# Side-chain requirements of a nanobody against an SseB N-terminal domain-containing protein

A tryptophan on a β-strand is the most distinctive residue of the site considered here, which also takes in methionines, leucines and several acidic side chains. The target is the SseB protein N-terminal domain-containing protein of *Leucobacter komagatae*, and the binder is a nanobody (VHH).

Target sequence: MIPPVLYLPMRMSDDGTSGADLRELPDGRRALLAYTALDRLALQCGEEQPWSLVGIEALAELKSEHKFDVVAFDPEIAPQLRVGGKLL

Starting nanobody: QVQLQESGGGLVQAGGSLRLSCAASGTVFIIVKSGWYRQAPGKERELVASIDILDRTEYADSVKGRFTISRDNAKNTVYLQMNSLKPEDTAVYYCAVSLGGIYRGSSDFVYWGQGTQVTVSS

In silico complex, binder last:
């Protein structure tokens, strides 16, 4: 069961804007990373990983604004993809 | 990305009231914390009031009992009701919003308004 809000790992650009952290899957599709609990995001992405909240109902709007193909819920992140408590 | 439109500032006599508004637009993300900060000439910017997604509030000691922060989620707007204004409340007031955090704190994802002048005359 998916809760009404999701924690999305975010990246901040040098100009102070932010965007969702997207990852390319082996099949070439782009995945939006989404976590159903903050503890799960912290475990997989690190305790220093910036995150934002989005309502589940807004995923369709988010998809129209961002170039992703699928949503990965609570994905496991390999340790080598983390540095300094956040995603590379 | 996020646009903040501040309003409600101006000139008011001591003892008067003003209501500041800050409307946020341009984002699908949920605002997790909003606040008002102020900066008087020659002073550091200071927190005046904040409110988070659980309606927990924080106030500077100098404004407790006189200022009230509130929000209207339907309009994505945060307000600062300022009563019993004093000349020392004179400052530029800035709206700030956060769209997220880190595990045990605030992130660098804080967006600021351009500021609105509040001047309280004797």
């Amino acid at each position: 069961m998916i809760p009404p809000v999701l924690y999305l790992p975010m990246r901040m650009s040098d100009d102070g804007t932010s965007g969702a952290d997207l990852r390319e899957l082996p099949d070439g599709r782009r995945a939006l990373l989404a976590y159903t609990a903050l503890d799960r995001l912290a475990l997989q992405c690190g305790e220093e990983q910036p995150w934002s909240l989005v309502g589940i109902e807004a995923l369709a709007e988010l998809k129209s604004e961002h170039k992703f193909d699928v949503v990965a819920f609570d994905p496991e992140i390999a340790p080598q993809l983390r540095v300094g408590g956040k995603l590379l | 990305q996020v646009q903040l439109q501040e309003s409600g500032g101006g000139l008011v006599q001591a003892g008067g009231s003003l209501r500041l508004s800050c409307a946020a637009s341009g984002t699908v993300f949920i605002i997790v914390k909003s606040g008002w900060y102020r900066q008087a000439p020659g002073k550091e910017r200071e927190l005046v009031a904040s409110i988070d997604i659980l309606d927990r509030t924080e106030y500077a000691d100098s404004v407790k009992g006189r200022f009230t922060i509130s929000r209207d989620n339907a309009k994505n707007t945060v307000y600062l009701q300022m009563n019993s204004l004093k000349p020392e409340d004179t400052a530029v007031y800035y709206c700030a919003v956060s769209l997220g955090g880190i595990y045990r704190g605030s992130s660098d994802f804080v967006y600021w308004g351009q500021g609105t002048q509040v001047t309280v005359s004797s």

Residues are numbered sequentially along each chain, without an antibody numbering scheme. All structures and effects described here come from computation, and none has been measured experimentally.

In the starting model, the binder's CDR1 lies against target Val5, Met10, Leu53, Val54 and Leu62. CDR3 follows target Trp51 and Ser52 and reaches the helix carrying Asp39. Each variant is made from, and compared with, the best design so far, called the baseline.

## 1. Phe29Asn

Phe29Asn, in CDR1, gives a large predicted loss. The phenylalanine rests against target Met10, Ser52 and Leu62, whereas the asparagine variant cannot be placed reliably on the target. A small polar amide is probably a poor substitute for a ring between methionine and leucine side chains.

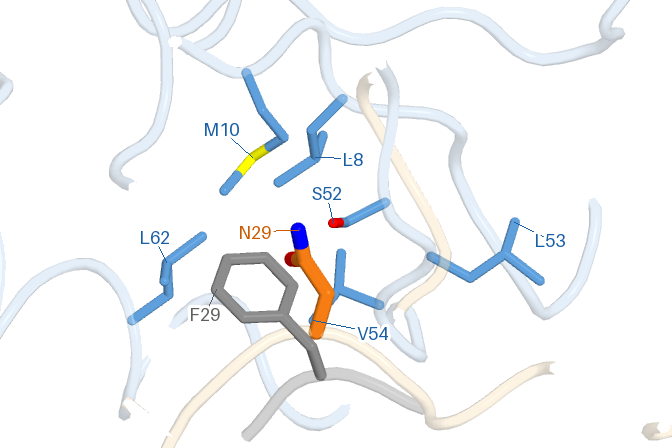
Phe29Asn overlaid on the baseline pose, with the old side chain in gray, the new one in orange and target residues, including Met10, Ser52 and Leu62, in blue. Only one of the repeated predictions is pictured each time, with dashes for its possible hydrogen bonds; the text goes by what most predictions agree on, which may be fewer bonds.

## 2. Phe29Gly + Tyr111Arg

With Phe29Gly + Tyr111Arg, the modelled interface deteriorates sharply. Glycine leaves no side chain to meet target Met10 and Leu62, while arginine replaces a CDR3 tyrosine that only grazes target Ser18. No dependable complex emerges. Removal of the phenylalanine is the likelier cause, given the first variant, but the arginine may contribute.

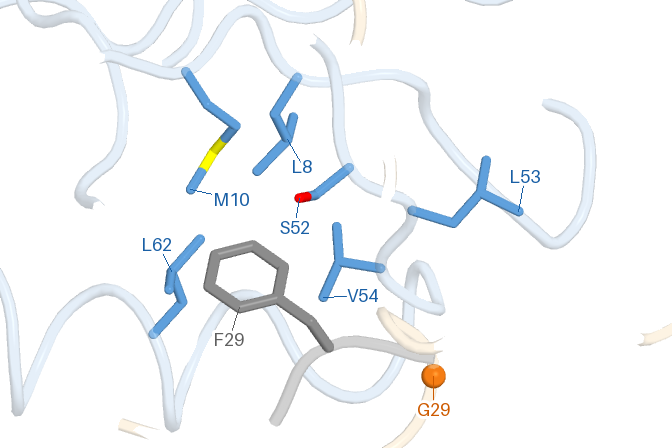
Phe29Gly overlaid on the baseline pose, near target Leu8, Met10 and Leu62.

## 3. Leu99Tyr + Arg104Ile

The predicted effect of Leu99Tyr + Arg104Ile, both in CDR3, is strongly negative. In the baseline, the backbone of Leu99 hydrogen-bonds to target Ser52, and Arg104 lies just within reach of target Glu47. The variant's position on the target is uncertain. A bulky ring might displace the backbone, and isoleucine removes a positive charge near an acidic loop, but these effects cannot be separated.

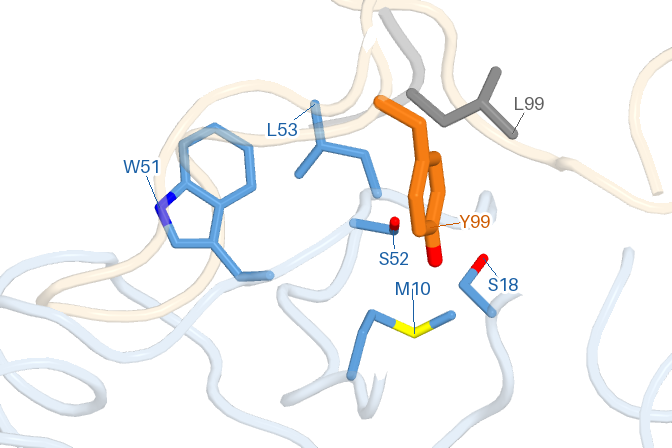
Leu99Tyr overlaid on the baseline pose, near target Met10, Trp51 and Ser52.

## 4. Leu99Val

Leu99Val is predicted to diminish binding greatly. Leu99 engages target Ser52 through its backbone, which valine shares, yet no convincing bound arrangement remains. The contacts therefore do not explain the result. Valine's branch close to the main chain may alter the shape of CDR3.

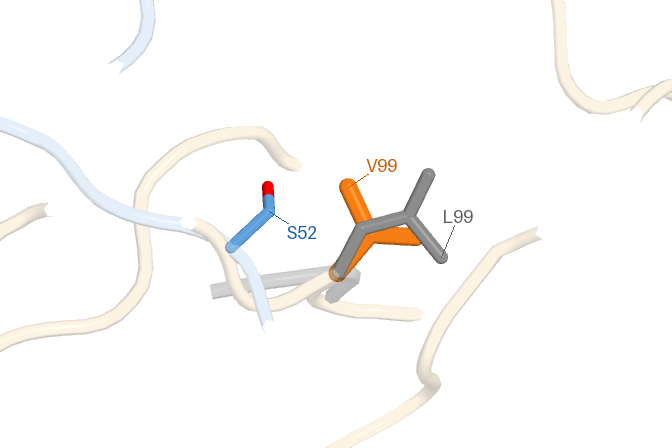
Leu99Val overlaid on the baseline pose, beside target Ser52.

## 5. Gly100Ser + Arg104Ser

A large predicted loss follows Gly100Ser + Arg104Ser. Both CDR3 residues make only marginal contact in the baseline, Gly100 with target Trp51 and Ser52, and Arg104 with target Glu47. The variant has no well-defined placement. Reduced loop flexibility or the missing positive charge could be responsible, although such light contacts settle neither possibility.

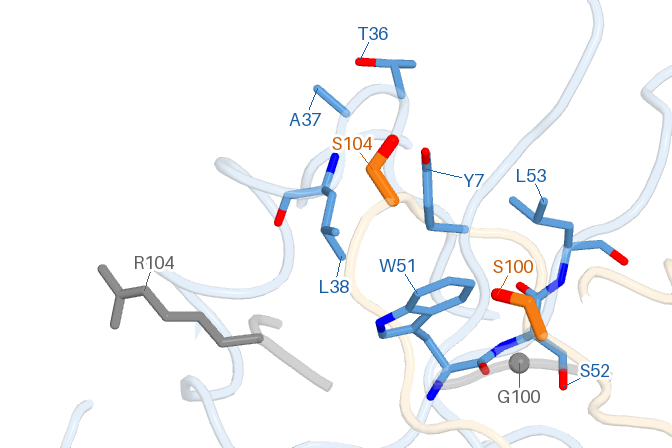
Gly100Ser + Arg104Ser overlaid on the baseline pose, with target Leu38, Trp51 and Ser52.

## 6. Phe29Glu

Phe29Glu has a strongly negative predicted effect. The ring's contacts with target Met10, Ser52 and Leu62 give way to a complex too uncertain to interpret. Burying a carboxylate in this mostly nonpolar patch should be costly. Together, the asparagine, glycine and glutamate variants suggest that binder position 29 needs hydrophobic bulk.

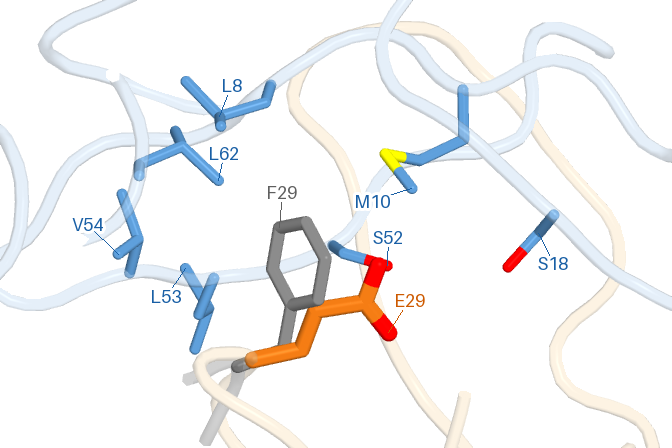
Phe29Glu overlaid on the baseline pose, near target Met10, Ser52, Val54 and Leu62.

## 7. Ile30Leu

The modelled interface deteriorates severely with Ile30Leu. This CDR1 isoleucine nestles against target Val5, Leu53 and Val54, and its main chain hydrogen-bonds to that of Leu53. Leucine has the same size and similar hydrophobicity, yet yields no reliable docking. Shape thus seems to matter, perhaps because β-branched isoleucine favors the extended backbone needed to pair with a strand.

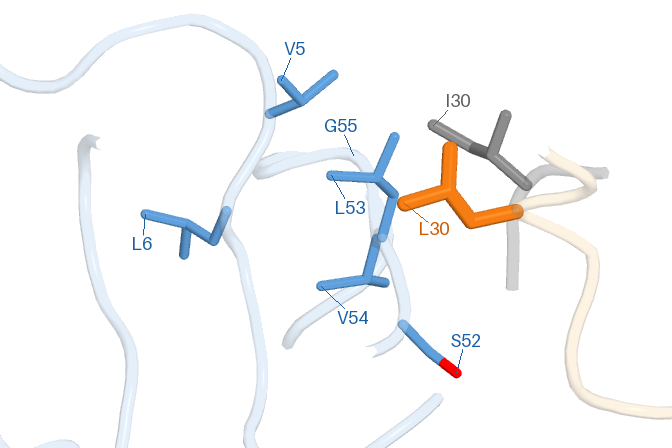
Ile30Leu overlaid on the baseline pose, near target Val5, Leu53 and Val54.

## 8. Gly100Asn + Ile102Leu

Gly100Asn + Ile102Leu, in CDR3, gives a predicted gain. Where glycine merely skirts target Trp51 and Ser52, Asn100 hydrogen-bonds to target Ser18 and Ser52. An amide suits these serines because it can both donate and accept hydrogen bonds. Binder residue 102 meanwhile shifts its packing from target Glu48 to Pro50.

Elsewhere, binder Val32 gains contact with target Trp51, and binder Ile53 with target Leu53, while binder Tyr103 loses its main-chain hydrogen bond to target Glu47. The new contacts appear to outweigh that loss, though neither substitution can be credited alone. Both are carried forward in the new baseline.

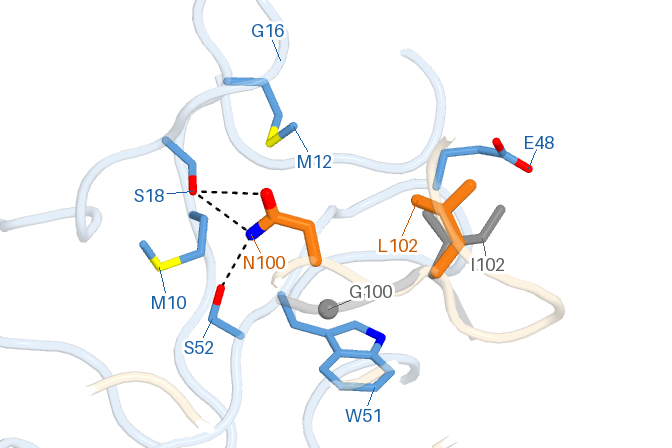
Gly100Asn + Ile102Leu, with target Met12, Ser18, Glu48, Trp51 and Ser52.

## 9. Ile53Val + Asn100Lys

Ile53Val + Asn100Lys is predicted to diminish binding sharply. Valine shortens the CDR2 side chain that touches target Leu53, and lysine replaces the amide bonded to target Ser18 and Ser52 with a long, charged chain. The resulting complex is poorly defined. Looser packing, a mismatch with the serines, or both could account for this.

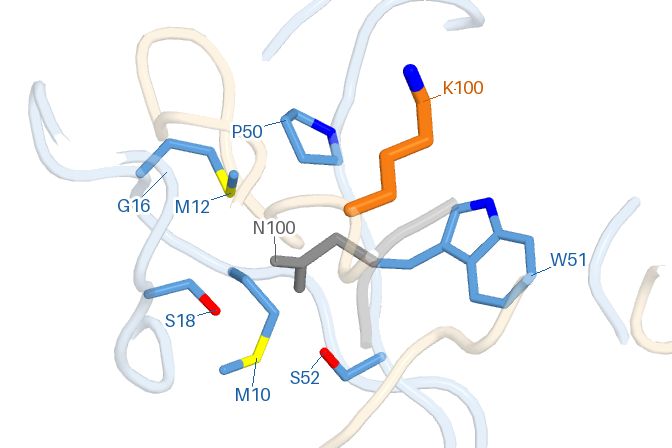
Asn100Lys overlaid on the baseline pose, near target Met12, Ser18 and Ser52.

## 10. Gly101Glu + Tyr103Ile

For Gly101Glu + Tyr103Ile, the predicted loss is large. In the baseline CDR3, Gly101 hydrogen-bonds through its backbone to target Trp51, and Tyr103 lies across target Leu38, Asp39, Ala42 and Glu47. The variant finds no trustworthy fit. Glutamate may crowd the closely paired backbones and adds charge near an acidic surface, while isoleucine lacks the ring's reach. Either could be enough.

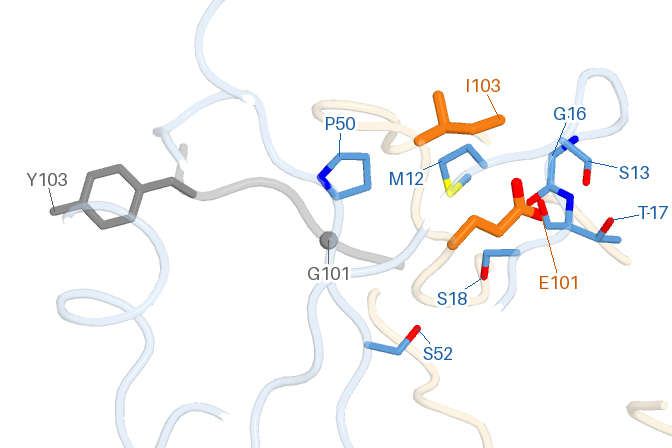
Gly101Glu + Tyr103Ile overlaid on the baseline pose, with target Met12, Ser18, Pro50 and Ser52.

## 11. Leu102Asn

The predicted effect of Leu102Asn is roughly neutral. Binder residue 102 trades contact with target Pro50 for Glu48. Binder Tyr103 recovers its main-chain bond to target Glu47, and binder Arg104 forms a salt bridge with target Glu48, but binder Ile30 loses touch with target Val5. These changes appear to balance, suggesting that position 102 tolerates a polar side chain. The baseline keeps leucine.

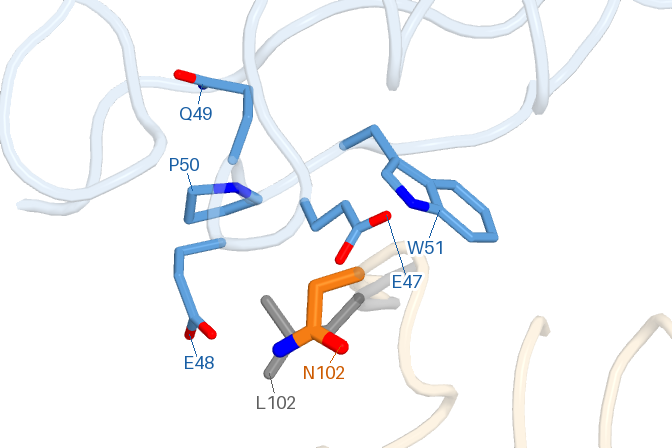
Leu102Asn, beside target Glu47, Glu48, Gln49, Pro50 and Trp51.

## 12. Ile53Thr

Ile53Thr causes the modelled interface to deteriorate greatly. The CDR2 isoleucine leans on target Leu53, and with threonine the nanobody has no secure orientation. Threonine keeps the β-branch but is smaller and more polar, so weaker hydrophobic packing is a plausible cause. The earlier variant containing Ile53Val is consistent with this reading, although it also carries a second substitution.

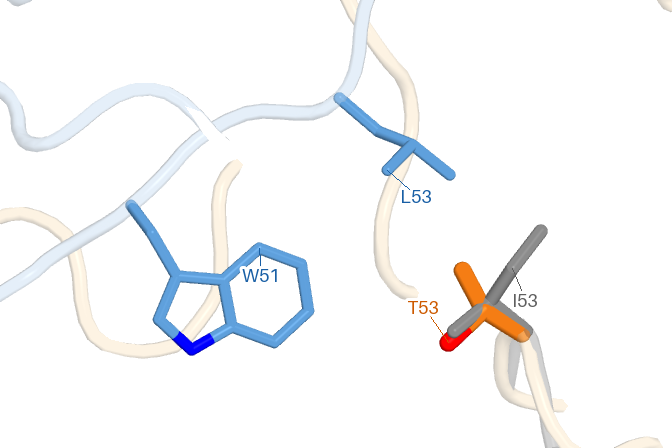
Ile53Thr overlaid on the baseline pose, beside target Trp51 and Leu53.

## 13. Val110Ile

Val110Ile, in CDR3, brings a large predicted loss. The valine makes no persistent contact with the target, yet adding a methyl group leaves the complex unresolved. Direct contacts offer no explanation, and an effect on the folding of the loop is only a conjecture.

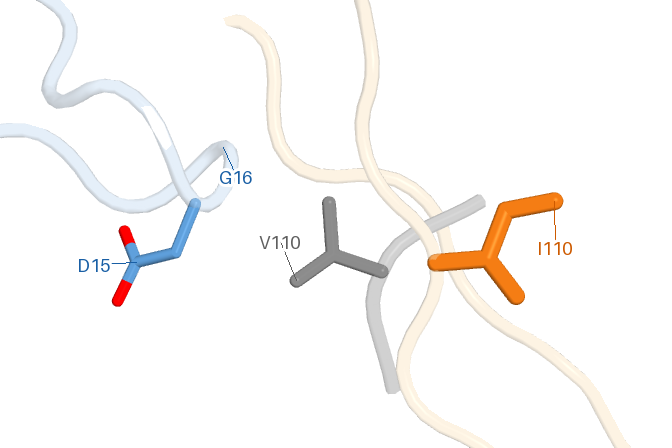
Val110Ile overlaid on the baseline pose, near target Asp15 and Gly16.

## 14. Leu102Tyr

Leu102Tyr is predicted to boost binding. Leucine touches target Pro50, whereas tyrosine extends along the target loop over Glu48, Gln49 and Pro50. In CDR1, binder Val28 also gains contact with target Val54. Aromatic rings sit well against proline, and a hydroxyl is compatible with polar neighbors, so tyrosine probably covers this loop more fully than isoleucine, leucine or asparagine. Tyr102 joins Asn100 in the baseline.

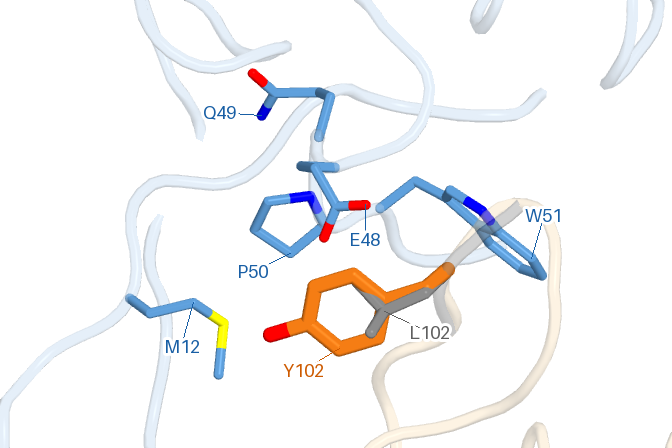
Leu102Tyr, with target Glu48, Gln49, Pro50 and Trp51.

## 15. Gly101Ile + Tyr103Asn

The predicted effect of Gly101Ile + Tyr103Asn is strongly negative. In the baseline, Gly101 pairs with the backbone of target Trp51, while Tyr103 covers target Leu38, Asp39, Ala42 and Glu47 and hydrogen-bonds to Asp39. No credible bound model results. Isoleucine may obstruct the backbone pairing, and asparagine is probably too short to replace the tyrosine. Because the two positions again change together, their separate importance remains unknown.

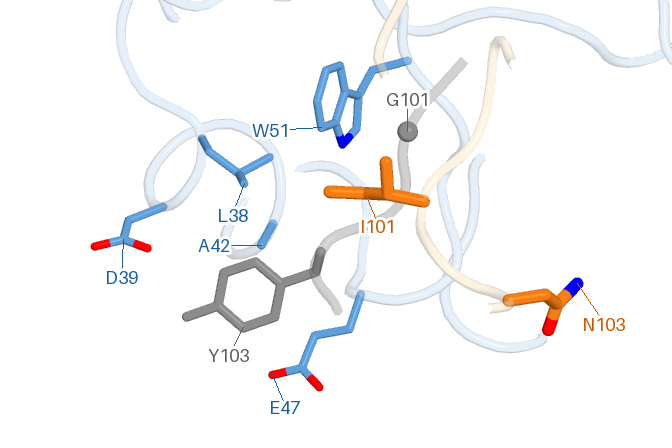
Gly101Ile + Tyr103Asn overlaid on the baseline pose, with target Leu38, Asp39, Ala42, Glu47 and Trp51.

## 16. Leu99Val

Leu99Val, now made alongside Asn100 and Tyr102, gives a large predicted loss. Leu99 still bonds to target Ser52 through its backbone, and the valine variant again cannot be positioned with confidence. The altered neighbors do not relieve this sensitivity, which may reflect a role for leucine in shaping CDR3.

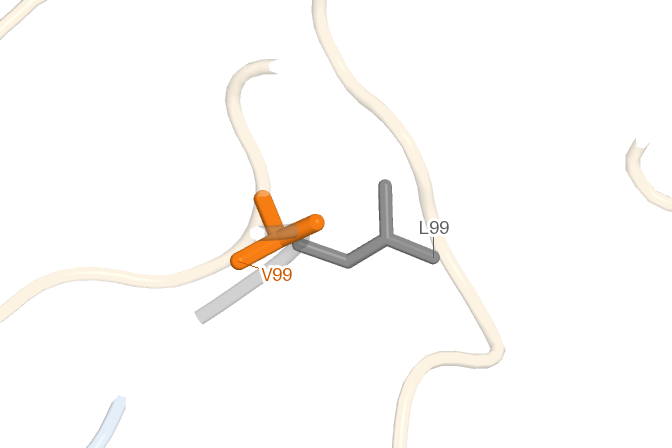
Leu99Val, with no target residue close enough to be drawn.

## The best design and what the target favors

The best design carries Gly100Asn + Ile102Tyr relative to the starting nanobody, and its predicted gain over that design is large.

Final sequence: QVQLQESGGGLVQAGGSLRLSCAASGTVFIIVKSGWYRQAPGKERELVASIDILDRTEYADSVKGRFTISRDNAKNTVYLQMNSLKPEDTAVYYCAVSLNGYYRGSSDFVYWGQGTQVTVSS

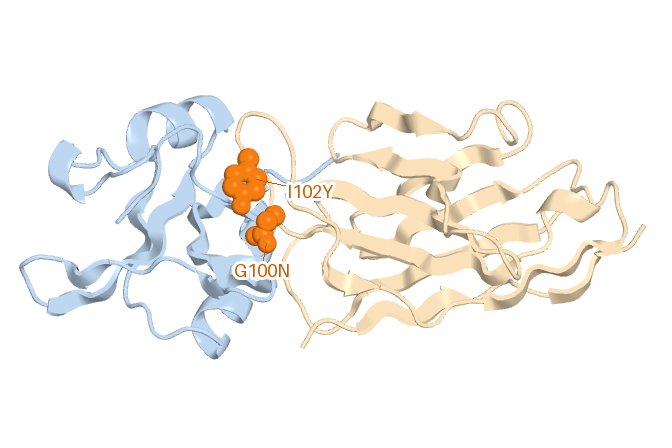
The whole final complex, with the target in pale blue, the binder in pale orange and the side chains from Gly100Asn + Ile102Tyr as orange spheres.

The predictions favor a binder that pairs its backbone with the target strand, through Ile30 at target Leu53 and Gly101 at target Trp51, and surrounds that pairing with closely fitted hydrophobic side chains. These are an aromatic ring at position 29 against target Met10 and Leu62, isoleucine at 30 against target Val5 and Val54, and isoleucine at 53 against target Leu53. Binder Val28 and Val32 extend this surface.

In CDR3, the predictions favor a compact amide at position 100, which bonds to target Ser18 and Ser52 and touches Met12 in the final model. Position 102 accepts several side chains but does best with tyrosine along target Glu48 to Pro50. The favored design also keeps Tyr103 against the target helix at Asp39, and Arg104 in a salt bridge with target Glu47, although neither these nor Gly101 is tested alone.

The predictions disfavor small or polar residues at binder position 29, threonine at 53, and joint replacement of Gly101 and Tyr103. They also argue against the seemingly conservative Ile30Leu, Leu99Val and Val110Ile, which suggests that exact side-chain shape matters against this target even where hydrophobicity is preserved.